Interviewer: The target is a DNA-packaging protein, with this sequence: MTLEELKIRLKIPLEDTTQDEYLQVALDDAIDYVKEYCRQTFEEGLPPAVKQAVAKLIKAYQENSNIASMSMDGLSKSFFEGGTMNEVHRLLKPYRRVRFI

The starting antibody Fv, numbered sequentially along each chain, is: VH: EVQLQESGPSLVKPSQTLSLTCSVTGDIIIFQSISWIRKFPGNKLEYMGYIYYFGLTYYHPSLKSRISITRDTSKNQHYLQLSSVTTEDTATYYCANLRRGYWGEGTLVTVSA VL: DIVLTQSPATLSVTPGDSVSLSCRASQSVGSDLHWYQQKSHESPRLLIKYASTLMSGIPSRFSGSGSGTDFTLSINSVETEDFGMYFCQQSYDGPKTFGGGTKLEIK

Predicted structure:
Amino acid sequence: MTLEELKIRLKIPLEDTTQDEYLQVALDDAIDYVKEYCRQTFEEGLPPAVKQAVAKLIKAYQENSNIASMSMDGLSKSFFEGGTMNEVHRLLKPYRRVRFI
Amino acid sequence: EVQLQESGPSLVKPSQTLSLTCSVTGDIIIFQSISWIRKFPGNKLEYMGYIYYFGLTYYHPSLKSRISITRDTSKNQHYLQLSSVTTEDTATYYCANLRRGYWGEGTLVTVSA
Amino acid sequence: DIVLTQSPATLSVTPGDSVSLSCRASQSVGSDLHWYQQKSHESPRLLIKYASTLMSGIPSRFSGSGSGTDFTLSINSVETEDFGMYFCQQSYDGPKTFGGGTKLEIK
Repeated sequence: MTLEELKIRLKIPLEDTTQDEYLQVALDDAIDYVKEYCRQTFEEGLPPAVKQAVAKLIKAYQENSNIASMSMDGLSKSFFEGGTMNEVHRLLKPYRRVRFI
Repeated sequence: EVQLQESGPSLVKPSQTLSLTCSVTGDIIIFQSISWIRKFPGNKLEYMGYIYYFGLTYYHPSLKSRISITRDTSKNQHYLQLSSVTTEDTATYYCANLRRGYWGEGTLVTVSA
Repeated sequence: DIVLTQSPATLSVTPGDSVSLSCRASQSVGSDLHWYQQKSHESPRLLIKYASTLMSGIPSRFSGSGSGTDFTLSINSVETEDFGMYFCQQSYDGPKTFGGGTKLEIK
């Protein structure tokens, strides 16, 4: 999954490069997260549902990090305890494997 | 231009909690996600855990009952806590961005009565 | 946990020699095997990512090969700054794990 694909899914104009470094970091970590959750490397590329999960994860964090940043005092509540993580995991669950030797 | 630096006490008594700070300077956006790694005497390296950019954590199963990895993005700091330490926890502790291959200088923590 | 076995434990060479360091995994790790160098009193330095991808700024005398369970780090014409410890690390499954290391020393 490329940065351009992510920007399209998030409806960010490709010519708007103001967040590209930020989005690339988020994309790299989201891909690592889905590989760890699914216990596979996706060597042939991410399936469309997994790409959707990656985009949902990044979009949800962007929206909630602004809120978390504004209310820092004592609020270490898990951002991902809500329905968004349930939806992300629901998309990923069919791809969750047991790795073989 | 990007620097990771571990800090904290160099000596901890058994049964206490080991607490370390990783301070990030330079391009801090890249280093919101950090791994903690330790090197035992005898050069054995152990991956302890990771905090994702999203604030989720992954812990090594053998440490899961004793470890906490947190961060404060407003201070550009990450924190490691390891509770109920024993002499077997004596090691050099590193924070790192493994994807980029950047490591802090490491800090030796000795657990001794 | 996936065990990584590095051999030899110590390799004594003269500058200018070419060497190969072995890392063997207890199960297949695909290409998710990375190589680090750690010199005395320094932090680990990532040399090779994903078995064969040379990191930016690493001299071309370093190369990596292998997949599955058997991996090799090669150094063509060892230089004096190359002496130190070399570790492999897997990121394929379970907790990330490191090999026991190979010490490259001058002799």

Designer: All structures and binding effects here are model predictions, and experiments might show something different.

Interviewer: The first variant changes VH serine 33 to alanine, VL aspartate 32 to glutamate and VL glycine 94 to leucine. The serine hydrogen-bonds to target Asp29, the aspartate grazes target Thr41, and the glycine makes no lasting contact. What happens?

Designer: Computed binding goes down, so the starting design remains the parent. VL Glu32 rests against Thr41 and VL Leu94 brushes target Glu36 and Arg99, but the pose shifts and VH Tyr53 loses part of its hold. Alanine cannot hydrogen-bond to Asp29 as serine does, which may contribute.

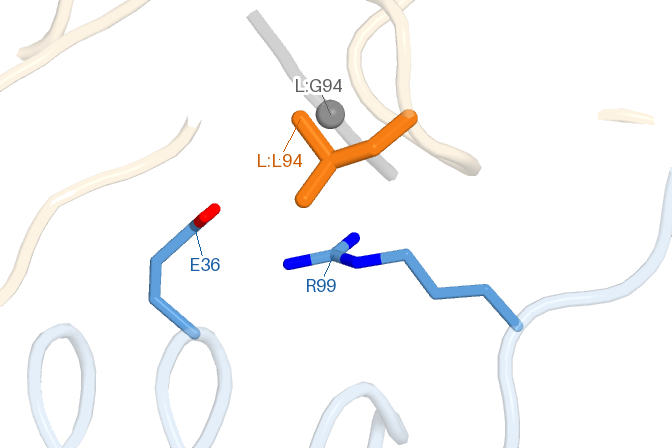
VL glycine 94 to leucine near target Glu36 and Arg99, with the old residue gray, the new one orange and the target's residues blue. Dashes in these pictures mark polar contacts in a single prediction; the text counts only contacts that most of the models share.

Interviewer: Next come VH isoleucine 29 to tyrosine, VH isoleucine 30 to lysine and VL tyrosine 92 to phenylalanine. On the target, the old residues respectively lie against Tyr22, skim Glu21 and Val25, and meet Thr41.

Designer: These are predicted to be tolerated, with no clear gain, and the parent stays. Both VH positions lose contact, suggesting they contribute little here, while VL Phe92 still meets Thr41.

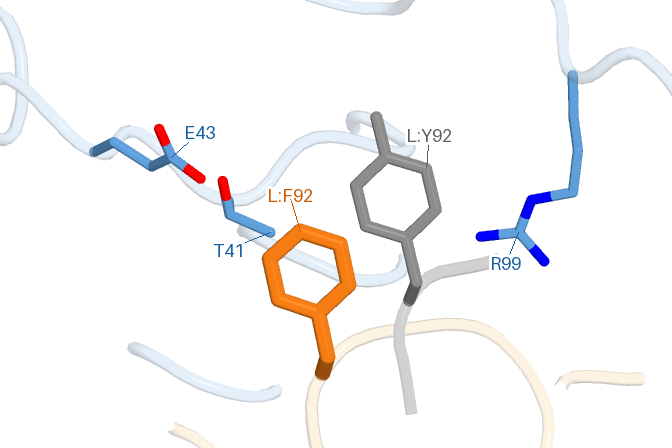
VL tyrosine 92 to phenylalanine, with target Thr41, Glu43 and Arg99.

Interviewer: What about VH isoleucine 30 to leucine, tyrosine 52 to histidine and phenylalanine 54 to lysine? Besides the isoleucine's light touch, the tyrosine covers target Asp29 and Tyr33, and the phenylalanine nestles among target Asp29, Ala30, Leu57, Tyr61 and Phe80.

Designer: The combination is predicted to be severely damaging and is dropped. No reliable pose emerges. Putting a charged lysine in that largely hydrophobic pocket is a plausible cause, though the mutations aren't separated.

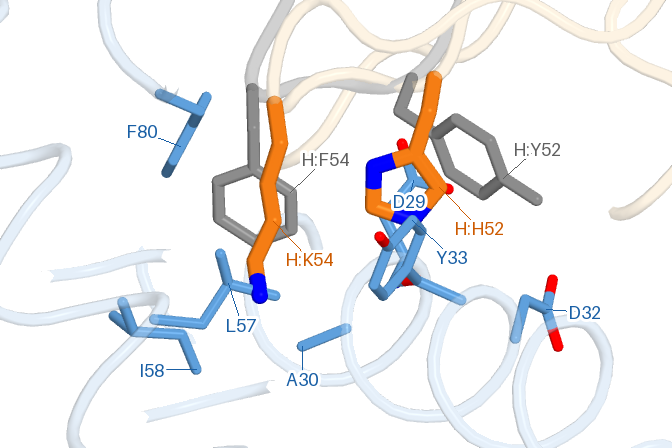
VH phenylalanine 54 to lysine and tyrosine 52 to histidine, overlaid on the parent's pose near target Asp29, Tyr33, Leu57 and Phe80.

Interviewer: Take VH aspartate 27 to serine, tyrosine 53 to histidine and arginine 99 to asparagine. The aspartate sits near the like-charged target Glu21. The tyrosine spans target Tyr22, Val25, Ala26, Asp29 and Tyr61, and the arginine forms salt bridges with target Asp29 and Asp32.

Designer: They are predicted to impair binding, so the parent stands. The pose is uncertain, but losing the salt bridges and shrinking the ring probably outweighs any relief from repulsion.

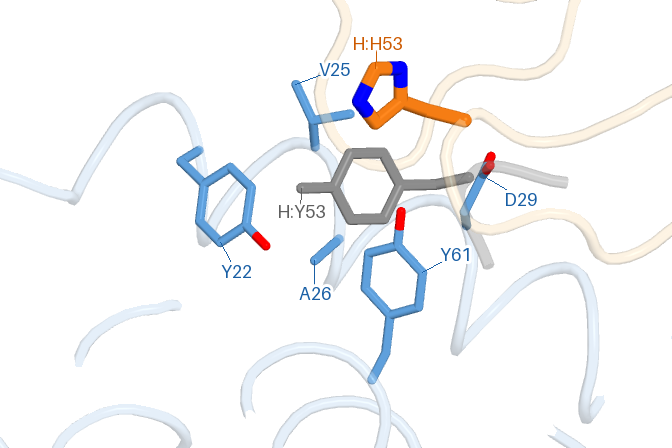
VH tyrosine 53 to histidine, overlaid on the parent's pose beside target Tyr22, Val25 and Tyr61.

Interviewer: And VH phenylalanine 54 to isoleucine alone, in the pocket lined by target Leu57, Tyr61 and Phe80?

Designer: Computed binding falls, leaving no dependable pose, and phenylalanine stays. Hydrophobicity alone seems insufficient: a smaller, branched side chain probably cannot fill the space as a flat ring does.

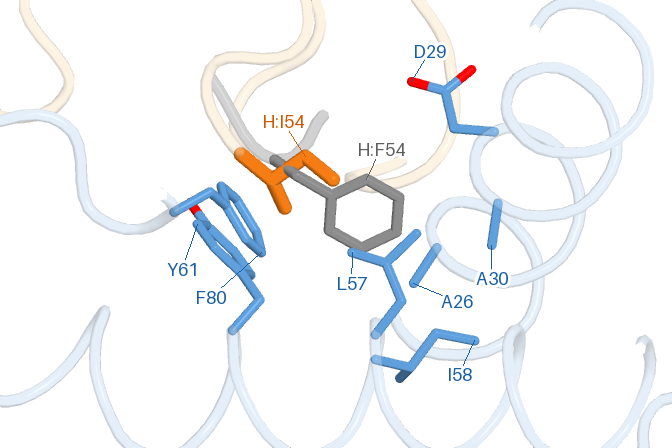
VH phenylalanine 54 to isoleucine, overlaid on the parent's pose among target Ala30, Leu57, Tyr61 and Phe80.

Interviewer: In the same pocket, how does VH phenylalanine 54 to arginine fare?

Designer: It is predicted to be highly damaging and isn't kept. The placement is again uncertain. Target Asp29 is nearby, but burying a charge among nonpolar side chains likely costs more than any attraction returns.

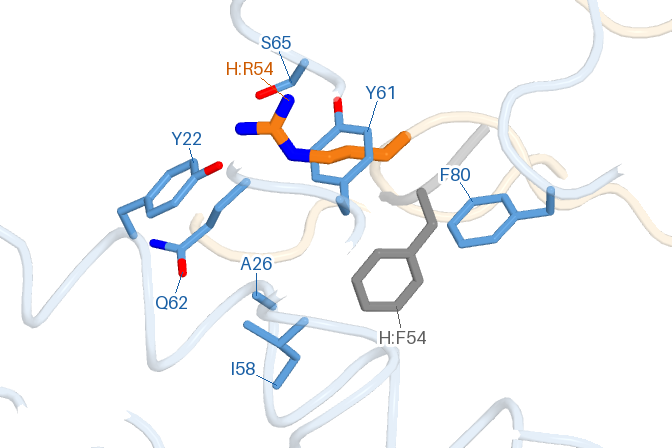
VH phenylalanine 54 to arginine, overlaid on the parent's pose near target Ile58, Tyr61 and Phe80.

Interviewer: Now VL glycine 94 to phenylalanine, by itself. The glycine has no steady partner on the target.

Designer: This is predicted to be advantageous, and the variant becomes the parent. The ring lies against target Asp32 and Glu36, apparently filling space that glycine leaves empty. Hydrogen bonds also appear from VL Tyr92 to target Thr41 and from VH Thr73 to the backbone of target Met72.

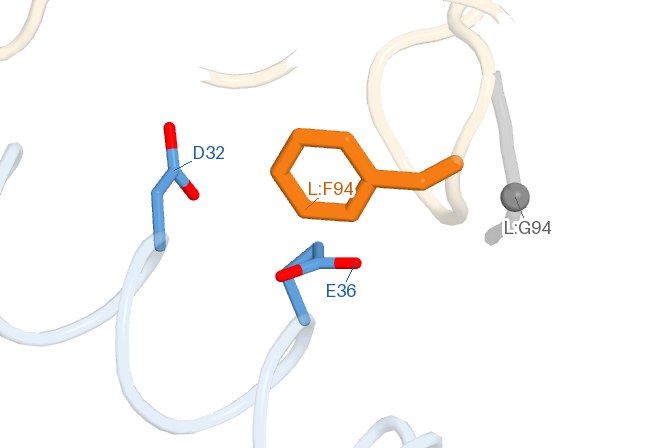
VL glycine 94 to phenylalanine beside target Asp32 and Glu36, with the old binder overlaid on the new pose.

Interviewer: The next variant has VH isoleucine 30 to serine, leucine 56 to tyrosine and arginine 99 to phenylalanine. The isoleucine now rests on target Glu21 and Val25, the leucine on target Tyr33 and Phe80, and the arginine pairs with target Asp29 and Asp32.

Designer: Computed binding goes down, and the parent is unchanged. In a shifted pose, VH Ser30 loses contact and VH Tyr56 meets target Tyr33 and Met85. VH Phe99 touches target Asp28 and Asp32 but cannot form salt bridges, a likely handicap on this acidic surface.

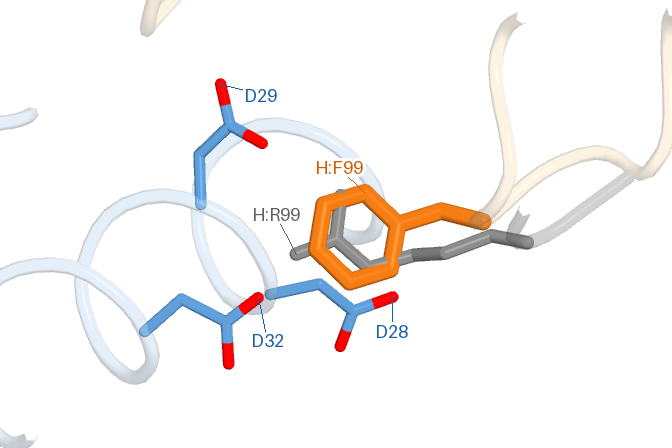
VH arginine 99 to phenylalanine, with target Asp28, Asp29 and Asp32.

Interviewer: Consider VH tyrosine 50 to leucine, tyrosine 52 to isoleucine and tyrosine 58 to alanine. In order, these tyrosines hydrogen-bond to target Asp29, cover target Asp29, Asp32 and Tyr33, and lean on target Glu36.

Designer: Together they are predicted to impair binding sharply, and none is kept. There is no trustworthy pose. Presumably the aliphatic replacements lack both the broad rings and the hydroxyls that suit this polar helix face.

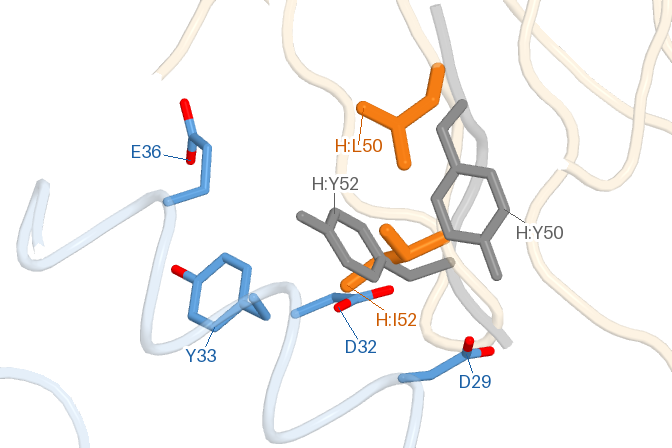
VH tyrosine 52 to isoleucine and tyrosine 50 to leucine, with target Asp29, Asp32, Tyr33 and Glu36.

Interviewer: What of VH phenylalanine 31 to leucine, VH serine 33 to alanine and VL phenylalanine 94 to leucine? VH Phe31 has no stable contact, the serine bonds to target Asp29, and VL Phe94 covers target Asp32 and Glu36.

Designer: Computed binding drops steeply, so the parent holds. The pose moves, bringing VH Leu31 to target Ala30 and Leu57, while VL Leu94 only grazes Glu36. Asp29 gains a hydrogen bond from VH Gln32 but loses those from the serine and VH Tyr50. That disruption and the lost VL ring may both matter.

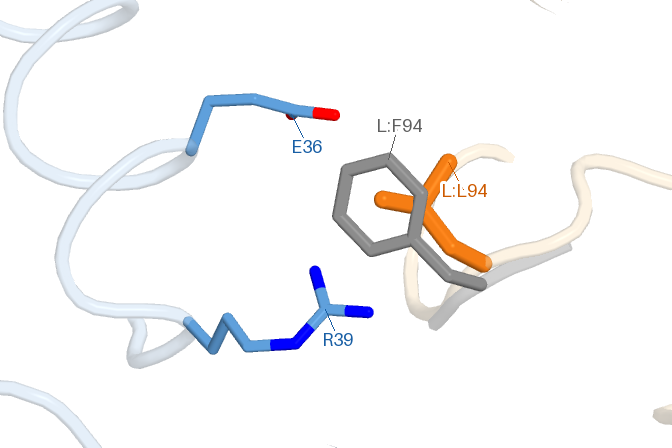
VL phenylalanine 94 to leucine near target Glu36 and Arg39, with the old binder overlaid on the new pose.

Interviewer: Then there are VH serine 33 to threonine, tyrosine 52 to phenylalanine and arginine 99 to leucine. All the old residues contact target Asp29.

Designer: The set is predicted to be very damaging and is discarded. No pose is reliable. The threonine and phenylalanine are conservative substitutions, so I suspect the lost positive charge, though nothing isolates it.

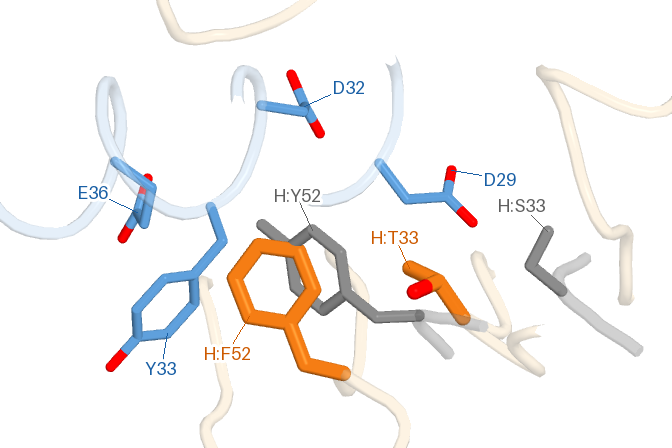
VH tyrosine 52 to phenylalanine and serine 33 to threonine, with target Asp29, Asp32 and Tyr33.

Interviewer: How about VH glutamine 32 to arginine, VH tyrosine 53 to phenylalanine and VL serine 31 to asparagine? The glutamine touches target Met72, the tyrosine rests on target Tyr22, Val25, Asp29 and Tyr61, and the serine makes no lasting contact.

Designer: They are predicted to improve binding, and all pass into the new parent. VH Arg32 hydrogen-bonds to Tyr61. VH Phe53 keeps the tyrosine's contacts, including a backbone hydrogen bond to Asp29, and adds target Ala26. VL Asn31 stays out of contact, so the VH mutations are the likelier contributors.

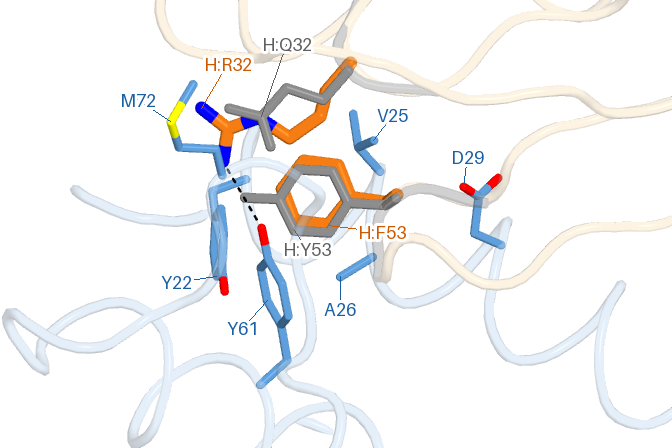
VH tyrosine 53 to phenylalanine and glutamine 32 to arginine, with target Tyr22, Ala26, Tyr61 and Met72.

Interviewer: Now VH phenylalanine 53 to tyrosine, VL asparagine 31 to serine and VL phenylalanine 94 to leucine. The VH ring covers the patch around target Ala26, the asparagine has no partner, and the VL ring meets target Asp32 and Glu36.

Designer: Predicted binding declines, and the parent is retained. VH Tyr53 misses Ala26, VL Leu94 keeps only Glu36, and VL Tyr92 loses its hydrogen bond to target Thr41. Looser packing at either ring position could be responsible.

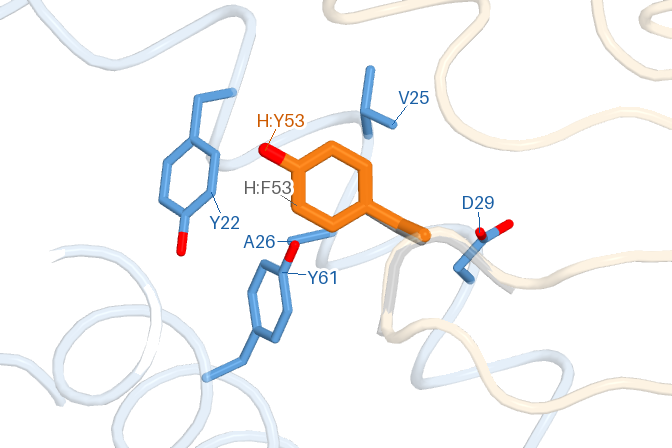
VH phenylalanine 53 to tyrosine, with target Tyr22, Val25, Ala26 and Tyr61.

Interviewer: What follows from VL glycine 30 to tyrosine, tyrosine 92 to leucine and proline 95 to leucine? Only the tyrosine has steady contacts, hydrogen-bonding to target Thr41 and Glu43.

Designer: Computed binding goes up, making this the parent. The pose shifts, with VL Tyr30 against target Gln40 and Thr41, VL Leu92 against target Arg39 and Gln40, and VL Leu95 out of contact. VH Tyr52 gains a hydrogen bond to target Glu36. Broader coverage of the target loop may outweigh the lost hydrogen bonds, but no single mutation can take the credit.

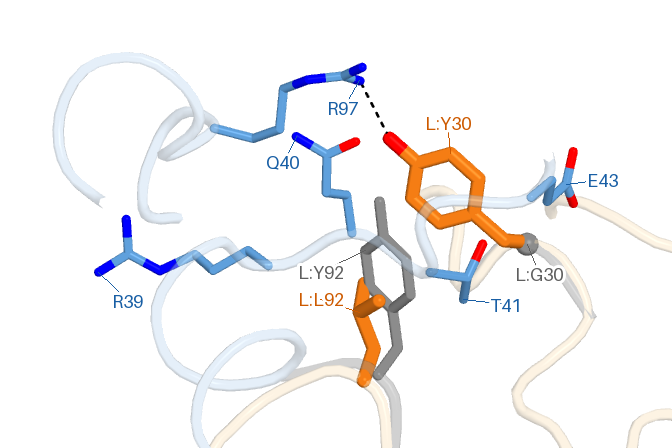
VL tyrosine 92 to leucine and glycine 30 to tyrosine near target Arg39, Gln40 and Thr41, with the old binder overlaid on the new pose.

Interviewer: And VL tyrosine 30 to phenylalanine, where the ring lies on target Gln40 and Thr41?

Designer: It is predicted to be tolerated, leaving binding about level, so tyrosine stays. The pose moves, and phenylalanine keeps those contacts while reaching target Arg97. The hydroxyl appears dispensable.

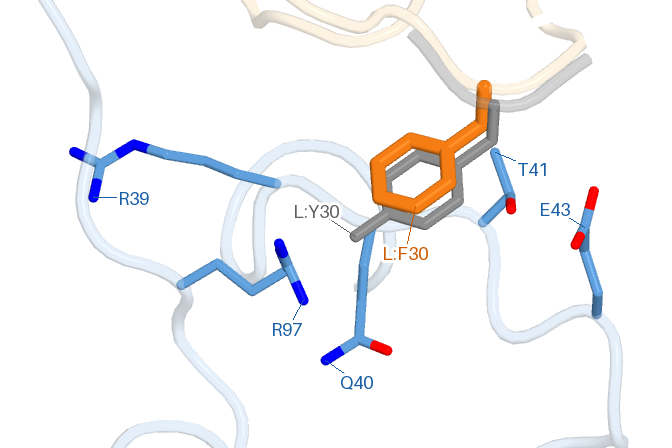
VL tyrosine 30 to phenylalanine, with target Gln40, Thr41 and Arg97.

Interviewer: Which design comes out best overall?

Designer: The current parent, with a confidently modelled interface and far better predicted binding than the start. It carries VH Arg32 and Phe53, and VL Tyr30, Asn31, Leu92, Phe94 and Leu95: VH: EVQLQESGPSLVKPSQTLSLTCSVTGDIIIFRSISWIRKFPGNKLEYMGYIYFFGLTYYHPSLKSRISITRDTSKNQHYLQLSSVTTEDTATYYCANLRRGYWGEGTLVTVSA VL: DIVLTQSPATLSVTPGDSVSLSCRASQSVYNDLHWYQQKSHESPRLLIKYASTLMSGIPSRFSGSGSGTDFTLSINSVETEDFGMYFCQQSLDFLKTFGGGTKLEIK

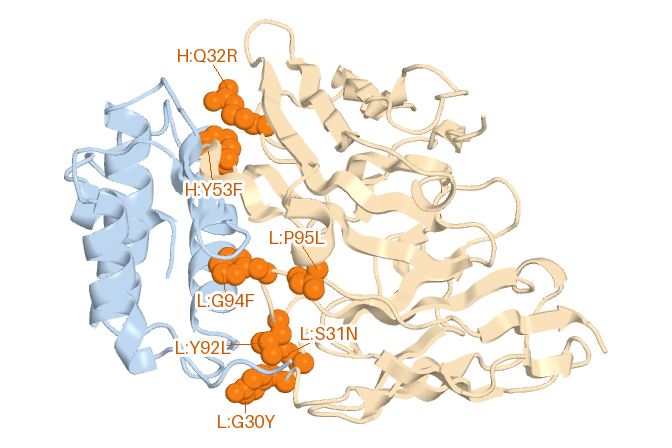
The whole final complex, with the target pale blue, the binder pale orange and side chains that differ from the start as orange spheres.

Interviewer: What does this target want from a binder?

Designer: The predictions favor aromatic rings on its hydrophobic patches: VH Phe54 among target Leu57, Tyr61 and Phe80, and VH Phe53 over target Tyr22, Val25 and Ala26. Its acidic helix face suits a positive charge and hydrogen-bond donors, with VH Arg99 at target Asp29 and Asp32, VH Tyr50 at Asp29, and VH Tyr52 at target Glu36.

They also favor a large ring at VL 94, which ends up against target Tyr33, Glu36, Tyr37 and Leu75, and accept either tyrosine or phenylalanine at VL 30, beside target Gln40 and Thr41.

The clearest thing to avoid is a charged or smaller aliphatic side chain at VH 54. On evidence from combined mutations only, the predictions also argue against neutralizing VH Arg99, swapping VH Ser33 for alanine, stripping the VH tyrosines around target Asp29, or reducing VL Phe94 to leucine.